Designing a minibinder against low molecular weight phosphotyrosine protein phosphatase

The target is low molecular weight phosphotyrosine protein phosphatase: MAAGEVKSVLFVCLGNICRSPIAEAVFRKLVTDEKVENKWRIDSAATSTYEIGNPPDYRGQTCMKKHGITMNHIARQVTKDDFQTFDYILCMDESNLRDLKRKSNQVKDCKAKIELLGAYDPQKQLIIEDPYYGNEKDFETVYEQCVRCCKAFLEKPH

The starting minibinder is: GKEELIEELKELAREMIKYIEKEDKKKMKKVAKKAEKVIEELKKLGVPRRKMLRFQYVAEHVRKGKEPDYEEDKEDTEDFLEVIN

The two are predicted to dock like this:
Amino acid sequence: MAAGEVKSVLFVCLGNICRSPIAEAVFRKLVTDEKVENKWRIDSAATSTYEIGNPPDYRGQTCMKKHGITMNHIARQVTKDDFQTFDYILCMDESNLRDLKRKSNQVKDCKAKIELLGAYDPQKQLIIEDPYYGNEKDFETVYEQCVRCCKAFLEKPH
Amino acid sequence: GKEELIEELKELAREMIKYIEKEDKKKMKKVAKKAEKVIEELKKLGVPRRKMLRFQYVAEHVRKGKEPDYEEDKEDTEDFLEVIN
């Protein structure tokens, strides 16, 4: 990485309350622990409008508190500017990917590499399933997947 | 059986799209309530929740009477129709 260069990553899911805030918080902790937090712009967003203005799902907050990770976020929708300014947009499942590709096709000069976060999983669990209609165990599974994927993502050259 | 309920849910999704296009909130709500019941039965029969989630989310939002984003609800319902197969 060139001296002074800041990279940027946006984590995206359907509602920005269950999965992408967890990924954001996990990645922020990882870069902070590695003392490279000032080299990253980190955020999360939704493909949809359903949850705009809401904090993360309480079950996700409980999960992250158990793991000692602070999670502060208010749900927002992806914007055209996001596609033009983020280096990476990392989403959770194939429906997210379809939504993002449709939105990006309406944007001139899309800069972002749009990928599944799960593509980085050393355990090859490609899809990070939405836990909204699930339980606390499903949120723990999301956390574990995000940890593995974010670690692998951070370790690759940027 | 399971296949019959899956076909019923797909038909409810097509009806939802029709009523979204007409902006008929009353009919959308009626379809949403039926869809939620069918989704719960399909979960009991082992259909993965991920395959129905987008339509379940639309149905929940509509049933609760939140102001709809018609284009978004249509897109999510169409995504369900792609995914359920």

All structures and binding changes described here are computational predictions, not observations.

The first variant combines R50→Q, L53→M and E60→F in helix 3 with V83→A in helix 4, and is predicted to impair binding severely. It cannot be placed reliably on the target. In the starting design, which remains the parent, R50 forms a salt bridge with target E129, L53 rests on target D130 and Y133, and E60 hydrogen-bonds to target Y132 and Y133. Disturbing these together may cost too much.

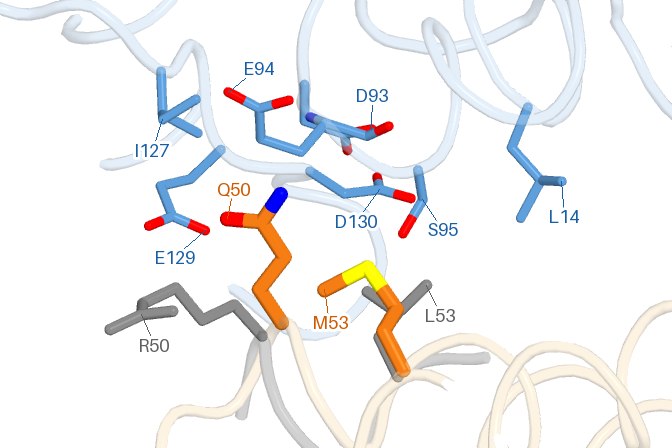
L53→M and R50→Q near target E129 and D130, with old side chains gray, new ones orange and target residues blue. Dashes in these pictures mark polar contacts in a single prediction; some don't hold up in repeat predictions, and the text doesn't count them.

Variant E60→D, E75→D, D79→Y is annotated by the model as affinity-lowering. The shorter D60 reaches target Y133 but no longer Y132. In helix 4, D75 bridges to target R98 as well as R102, while Y79 trades polar bonds for packing against target S95 and R98. The variant is set aside.

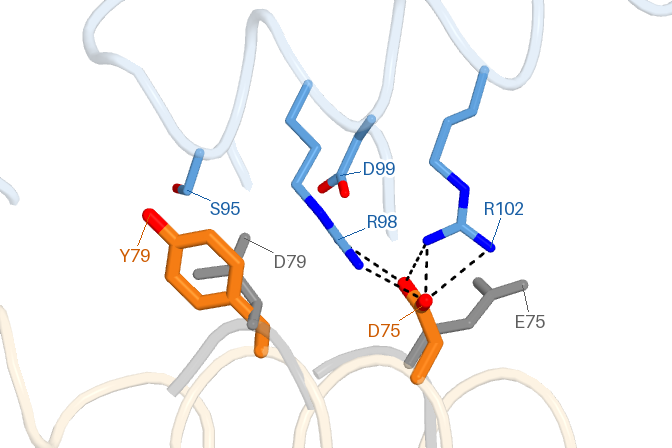
D79→Y and E75→D with target S95, R98, D99 and R102.

V58→M, again with E75→D and D79→Y, is predicted to benefit binding relative to the parent. The helix 4 pair behaves as before, but E60 is intact, and M58 in helix 3 lies against target Y50, which valine only grazed. Keeping E60, adding methionine or both could explain the reversal. This variant becomes the parent.

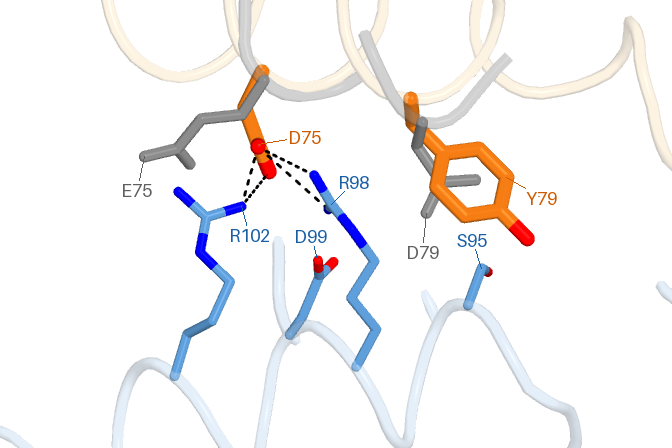
D79→Y and E75→D beside target S95, R98, D99 and R102.

From what the model says, L53→I, D69→S and E72→K likely diminish binding sharply. I53 keeps leucine's partners, but loop residue 69 loses its hydrogen bond to target T49. In helix 4, K72 bonds to the backbone of target T47 yet brings positive charge near target K103, a plausible penalty. The parent stays.

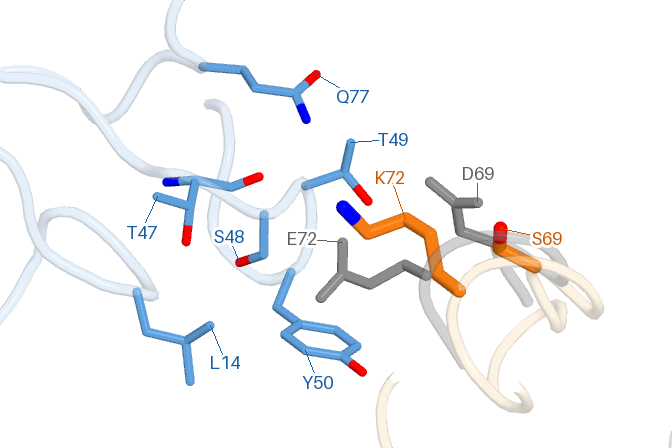
E72→K and D69→S with target T47, S48, T49 and Y50.

L53→G, R54→E and Y79→E probably impair modelled binding greatly. Glycine gives up the contact with target D130 and Y133, and E79 loses the ring's packing. Reversing the charge at 54, in helix 3, breaks a salt bridge to target D99 and puts an acid near target D93, which should repel it. None is kept.

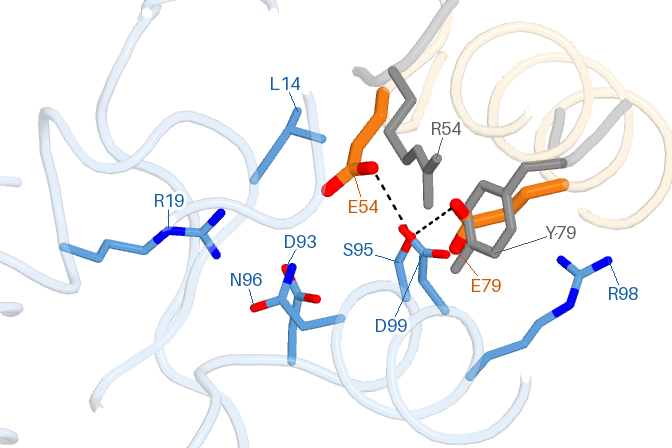
R54→E and Y79→E with target D93, S95, R98 and D99.

Variant K43→V, K66→G, D76→H is computed to be affinity-enhancing. Neither V43 in helix 2 nor G66 in a loop holds a steady target contact. H76 in helix 4 still leans on target Y50, though without aspartate's hydrogen bond in this structure. Removing an acid near the target's D99 may help, but the contacts do not clearly explain the gain. All three swaps carry forward.

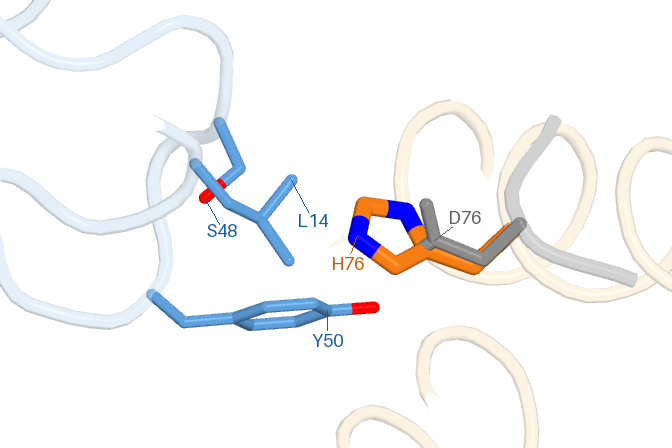
D76→H with target L14, S48 and Y50.

R50→M, Y57→E, D73→E and D75→N are predicted to be highly detrimental relative to the parent. Y57, in helix 3, nestles among target L14, Y50, E51 and Y132; glutamate keeps only L14 and sits near the like-charged target D130. N75 also forfeits the salt bridges to target R98 and R102. Either loss could outweigh the packing of M50 on target E129 and E73 on target Y50, and the parent stands.

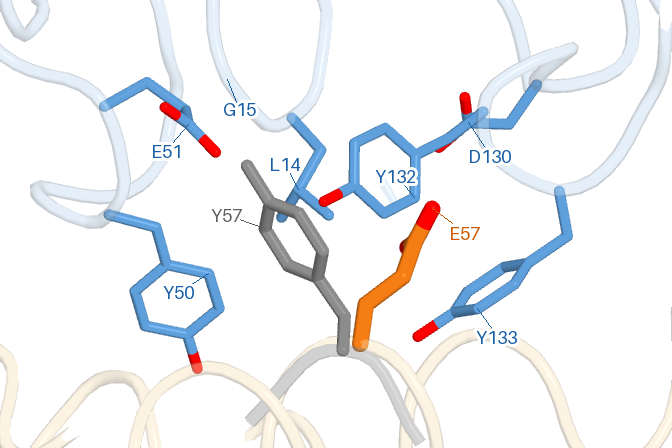
Y57→E with target L14, Y50, E51, D130 and Y132.

According to the model, R50→S, L53→F, D69→N and D73→Y likely enhance binding. F53 retains target D130 and Y133 and extends to L14 and Y132, suggesting that a flat, nonpolar ring fills this patch better than leucine. Y73 in helix 4 replaces hydrogen bonds to target Y50 with packing, while S50 and N69 only brush the target. No swap is isolated, and all four enter the new parent.

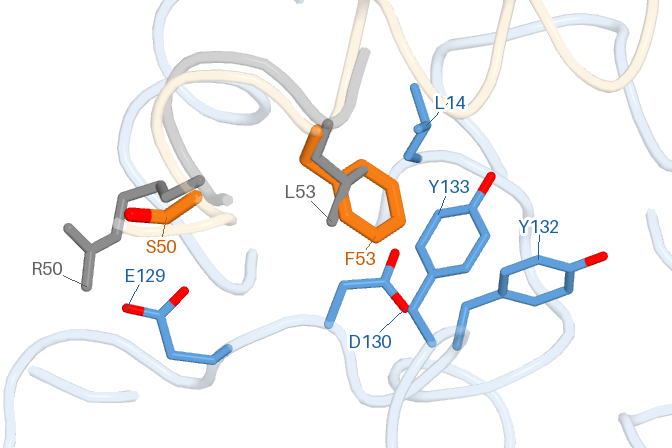
L53→F and R50→S with target L14, E129, D130, Y132 and Y133.

F53→L, Q56→N, E60→A and E72→R probably weaken predicted binding drastically. No reliable complex emerges, so only the parent's contacts offer clues. The swaps remove the ring at 53, shorten Q56 in helix 3 where it meets target Y133, and strip E60 of its hydrogen-bonding group. They also reverse the charge of E72, which bonds to target T49. The variant is dropped.

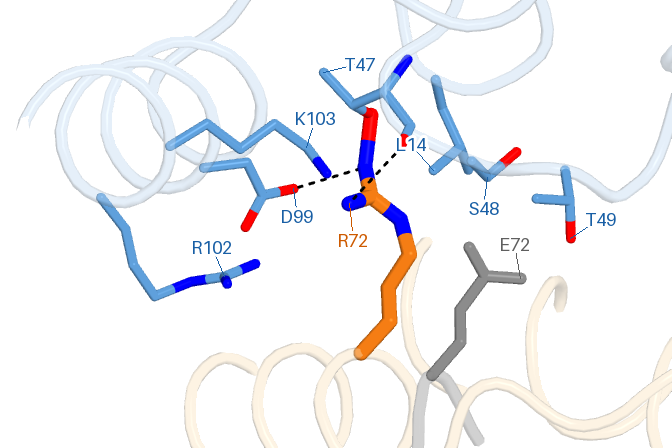
E72→R with target S48, T49, R102 and K103.

Variant F53→H, M58→I, N69→Q is annotated in the prediction as strongly affinity-lowering. H53 gains a hydrogen bond to target D130 but lets go of target L14 and Y132. Since I58 and Q69 keep much the same contacts, the smaller, more polar ring is the likeliest cause. The parent is unchanged.

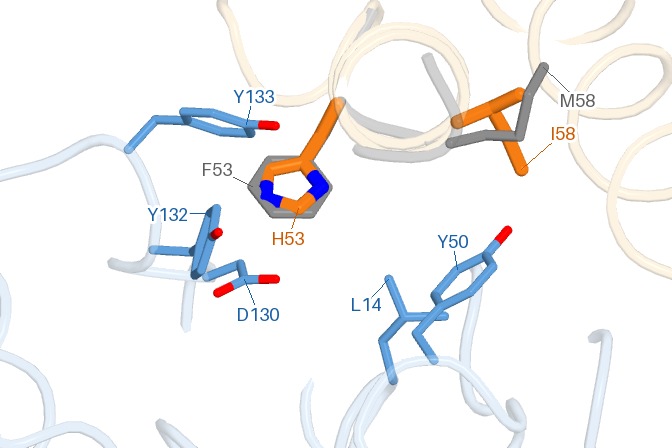
F53→H and M58→I with target L14, Y50, D130, Y132 and Y133.

F53→W, E60→F and E72→Q are expected to be very detrimental to binding compared with the parent. W53, although larger, misses target Y132, and F60 merely skims the target tyrosines that glutamate hydrogen-bonds to. Binder Q56 and Y57 also lose contacts with target Y133. Q72 preserves the bonds to target T49, which points suspicion toward helix 3. These swaps are discarded.

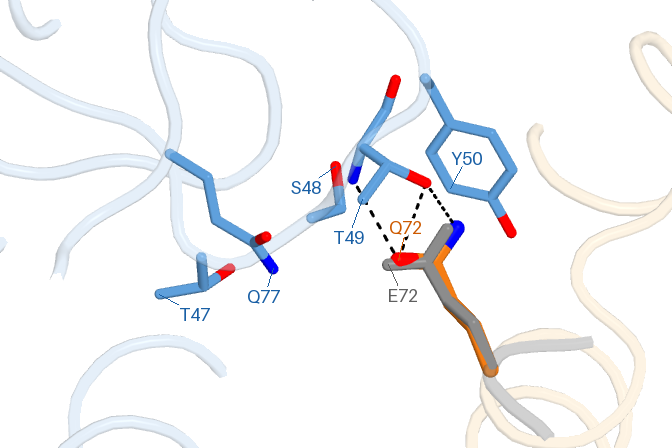
E72→Q with target S48, T49 and Y50.

By the model's account, R54→M, E60→I and N69→H likely diminish binding a great deal. M54 touches target L14 but cannot reproduce arginine's hydrogen bonds to target S95 or its salt bridge to D99. I60 likewise abandons the bonds to target Y132 and Y133. New packing between H69 and target T49 apparently cannot compensate, so the parent remains.

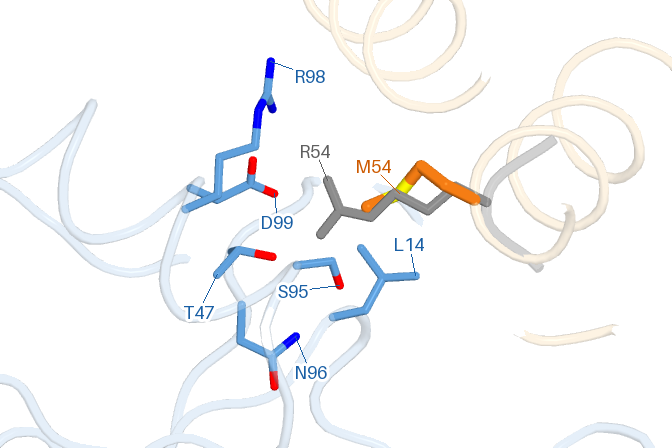
R54→M with target L14, S95, R98 and D99.

Y57→W, D75→A and Y79→W probably impair binding in the model. W57 reaches target G15 and S48 but loses Y133 and the hydrogen bond to E51. A75 gives up the target's R98 and R102, while W79 keeps tyrosine's partners. Extra bulk seems a poor exchange for these polar links, and the variant is not retained.

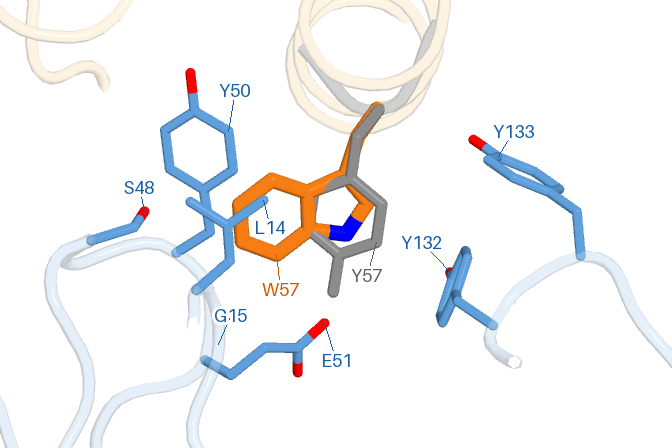
Y57→W with target L14, G15, S48, Y50, E51 and Y133.

Variant Q56→M, E60→D, E82→K is predicted to be affinity-lowering. M56 keeps both the packing and the backbone hydrogen bond with target Y133, and position 82 in helix 4 had little contact to lose. D60 again falls short of target Y132, as in the second variant, suggesting that glutamate's length matters. The parent is kept.

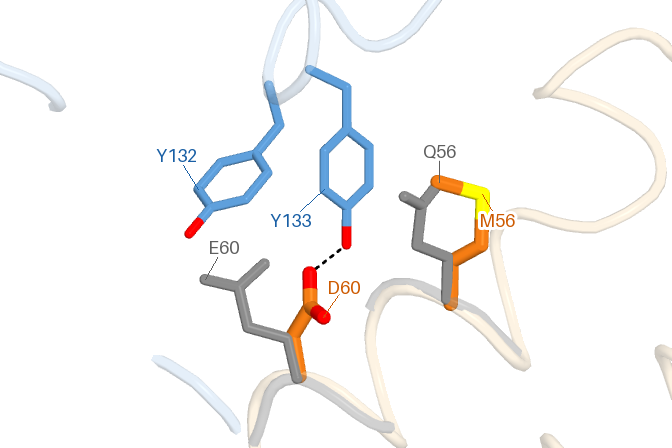
E60→D and Q56→M with target Y132 and Y133.

F53→D, R54→Q, M58→W and E72→W are likely, on the model's reckoning, far worse for binding than the parent. D53 replaces the ring's packing with a negative charge beside target D130, and Q54 loses the bridge to target D99. W58 still meets target Y50. W72 spreads across target T47, S48, Y50 and D99, but surrenders the bonds to T49, while binder H76 loses Y50. Nothing carries forward.

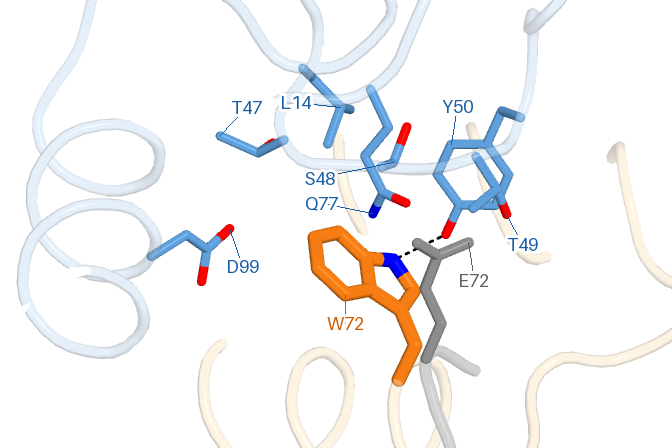
E72→W with target T47, S48, T49, Y50 and D99.

The model suggests that R54→H, M58→V and E72→D likely diminish binding. D72 preserves the hydrogen bonds to target T49. H54, however, bonds to target S95 without bridging to D99, and V58 retreats from target Y50, so these two are the more plausible causes. The parent stays.

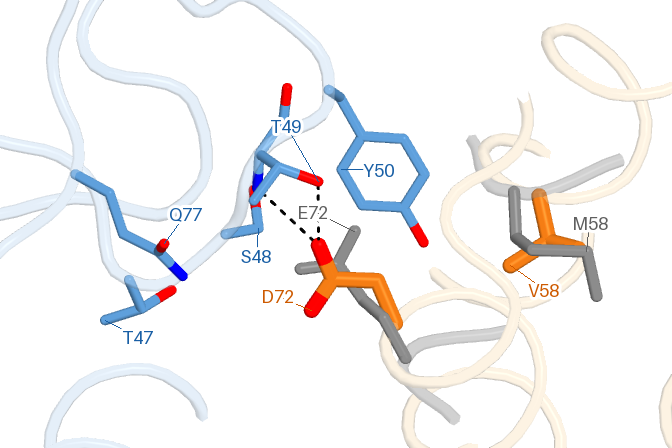
E72→D and M58→V with target S48, T49 and Y50.

The best design is therefore the eighth variant, carrying K43→V, R50→S, L53→F, V58→M, K66→G, D69→N, D73→Y, E75→D, D76→H and D79→Y. It has a confidently modelled interface and is predicted to bind far better than the starting design.

Its sequence is: GKEELIEELKELAREMIKYIEKEDKKKMKKVAKKAEKVIEELVKLGVPRSKMFRFQYMAEHVRKGGEPNYEEYKDHTEYFLEVIN

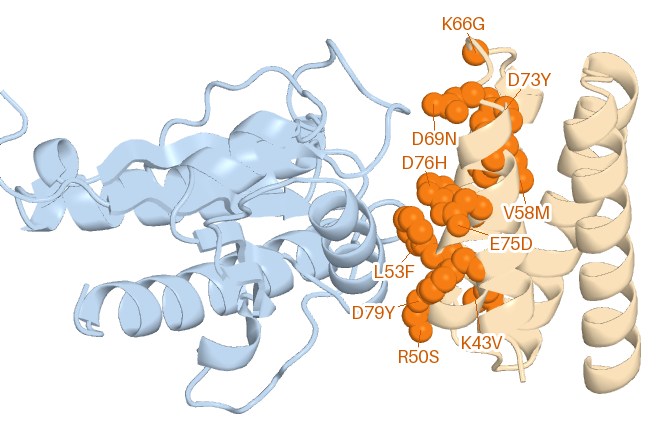
The whole final complex, with the target pale blue, the binder pale orange and side chains that differ from the start as orange spheres.

The predictions favor a binder that covers the target's tyrosines while keeping key polar links, though every swap was assessed in combination. On helix 3, they favor phenylalanine at 53 against target L14, D130, Y132 and Y133, and tyrosine at 57, which both packs and hydrogen-bonds to target E51. Position 54 suits arginine, reaching target S95 and D99. Position 60 suits glutamate, long enough to bond to both target Y132 and Y133, with Q56 and R49 also resting on Y133.

Binder M58, H61, Y73 and H76 surround target Y50. Along helix 4, the predictions favor a hydrogen-bond acceptor such as glutamate at 72 for target T49, an acid at 75 for target R98 and R102, and tyrosine at 79 against target S95 and R98. They argue against acids at 53, 54 or 57, where the target offers aspartates, and against positive charge at 72. Shortened or nonpolar side chains at 60 are also disfavored, as is tryptophan in place of the rings at 53 and 57.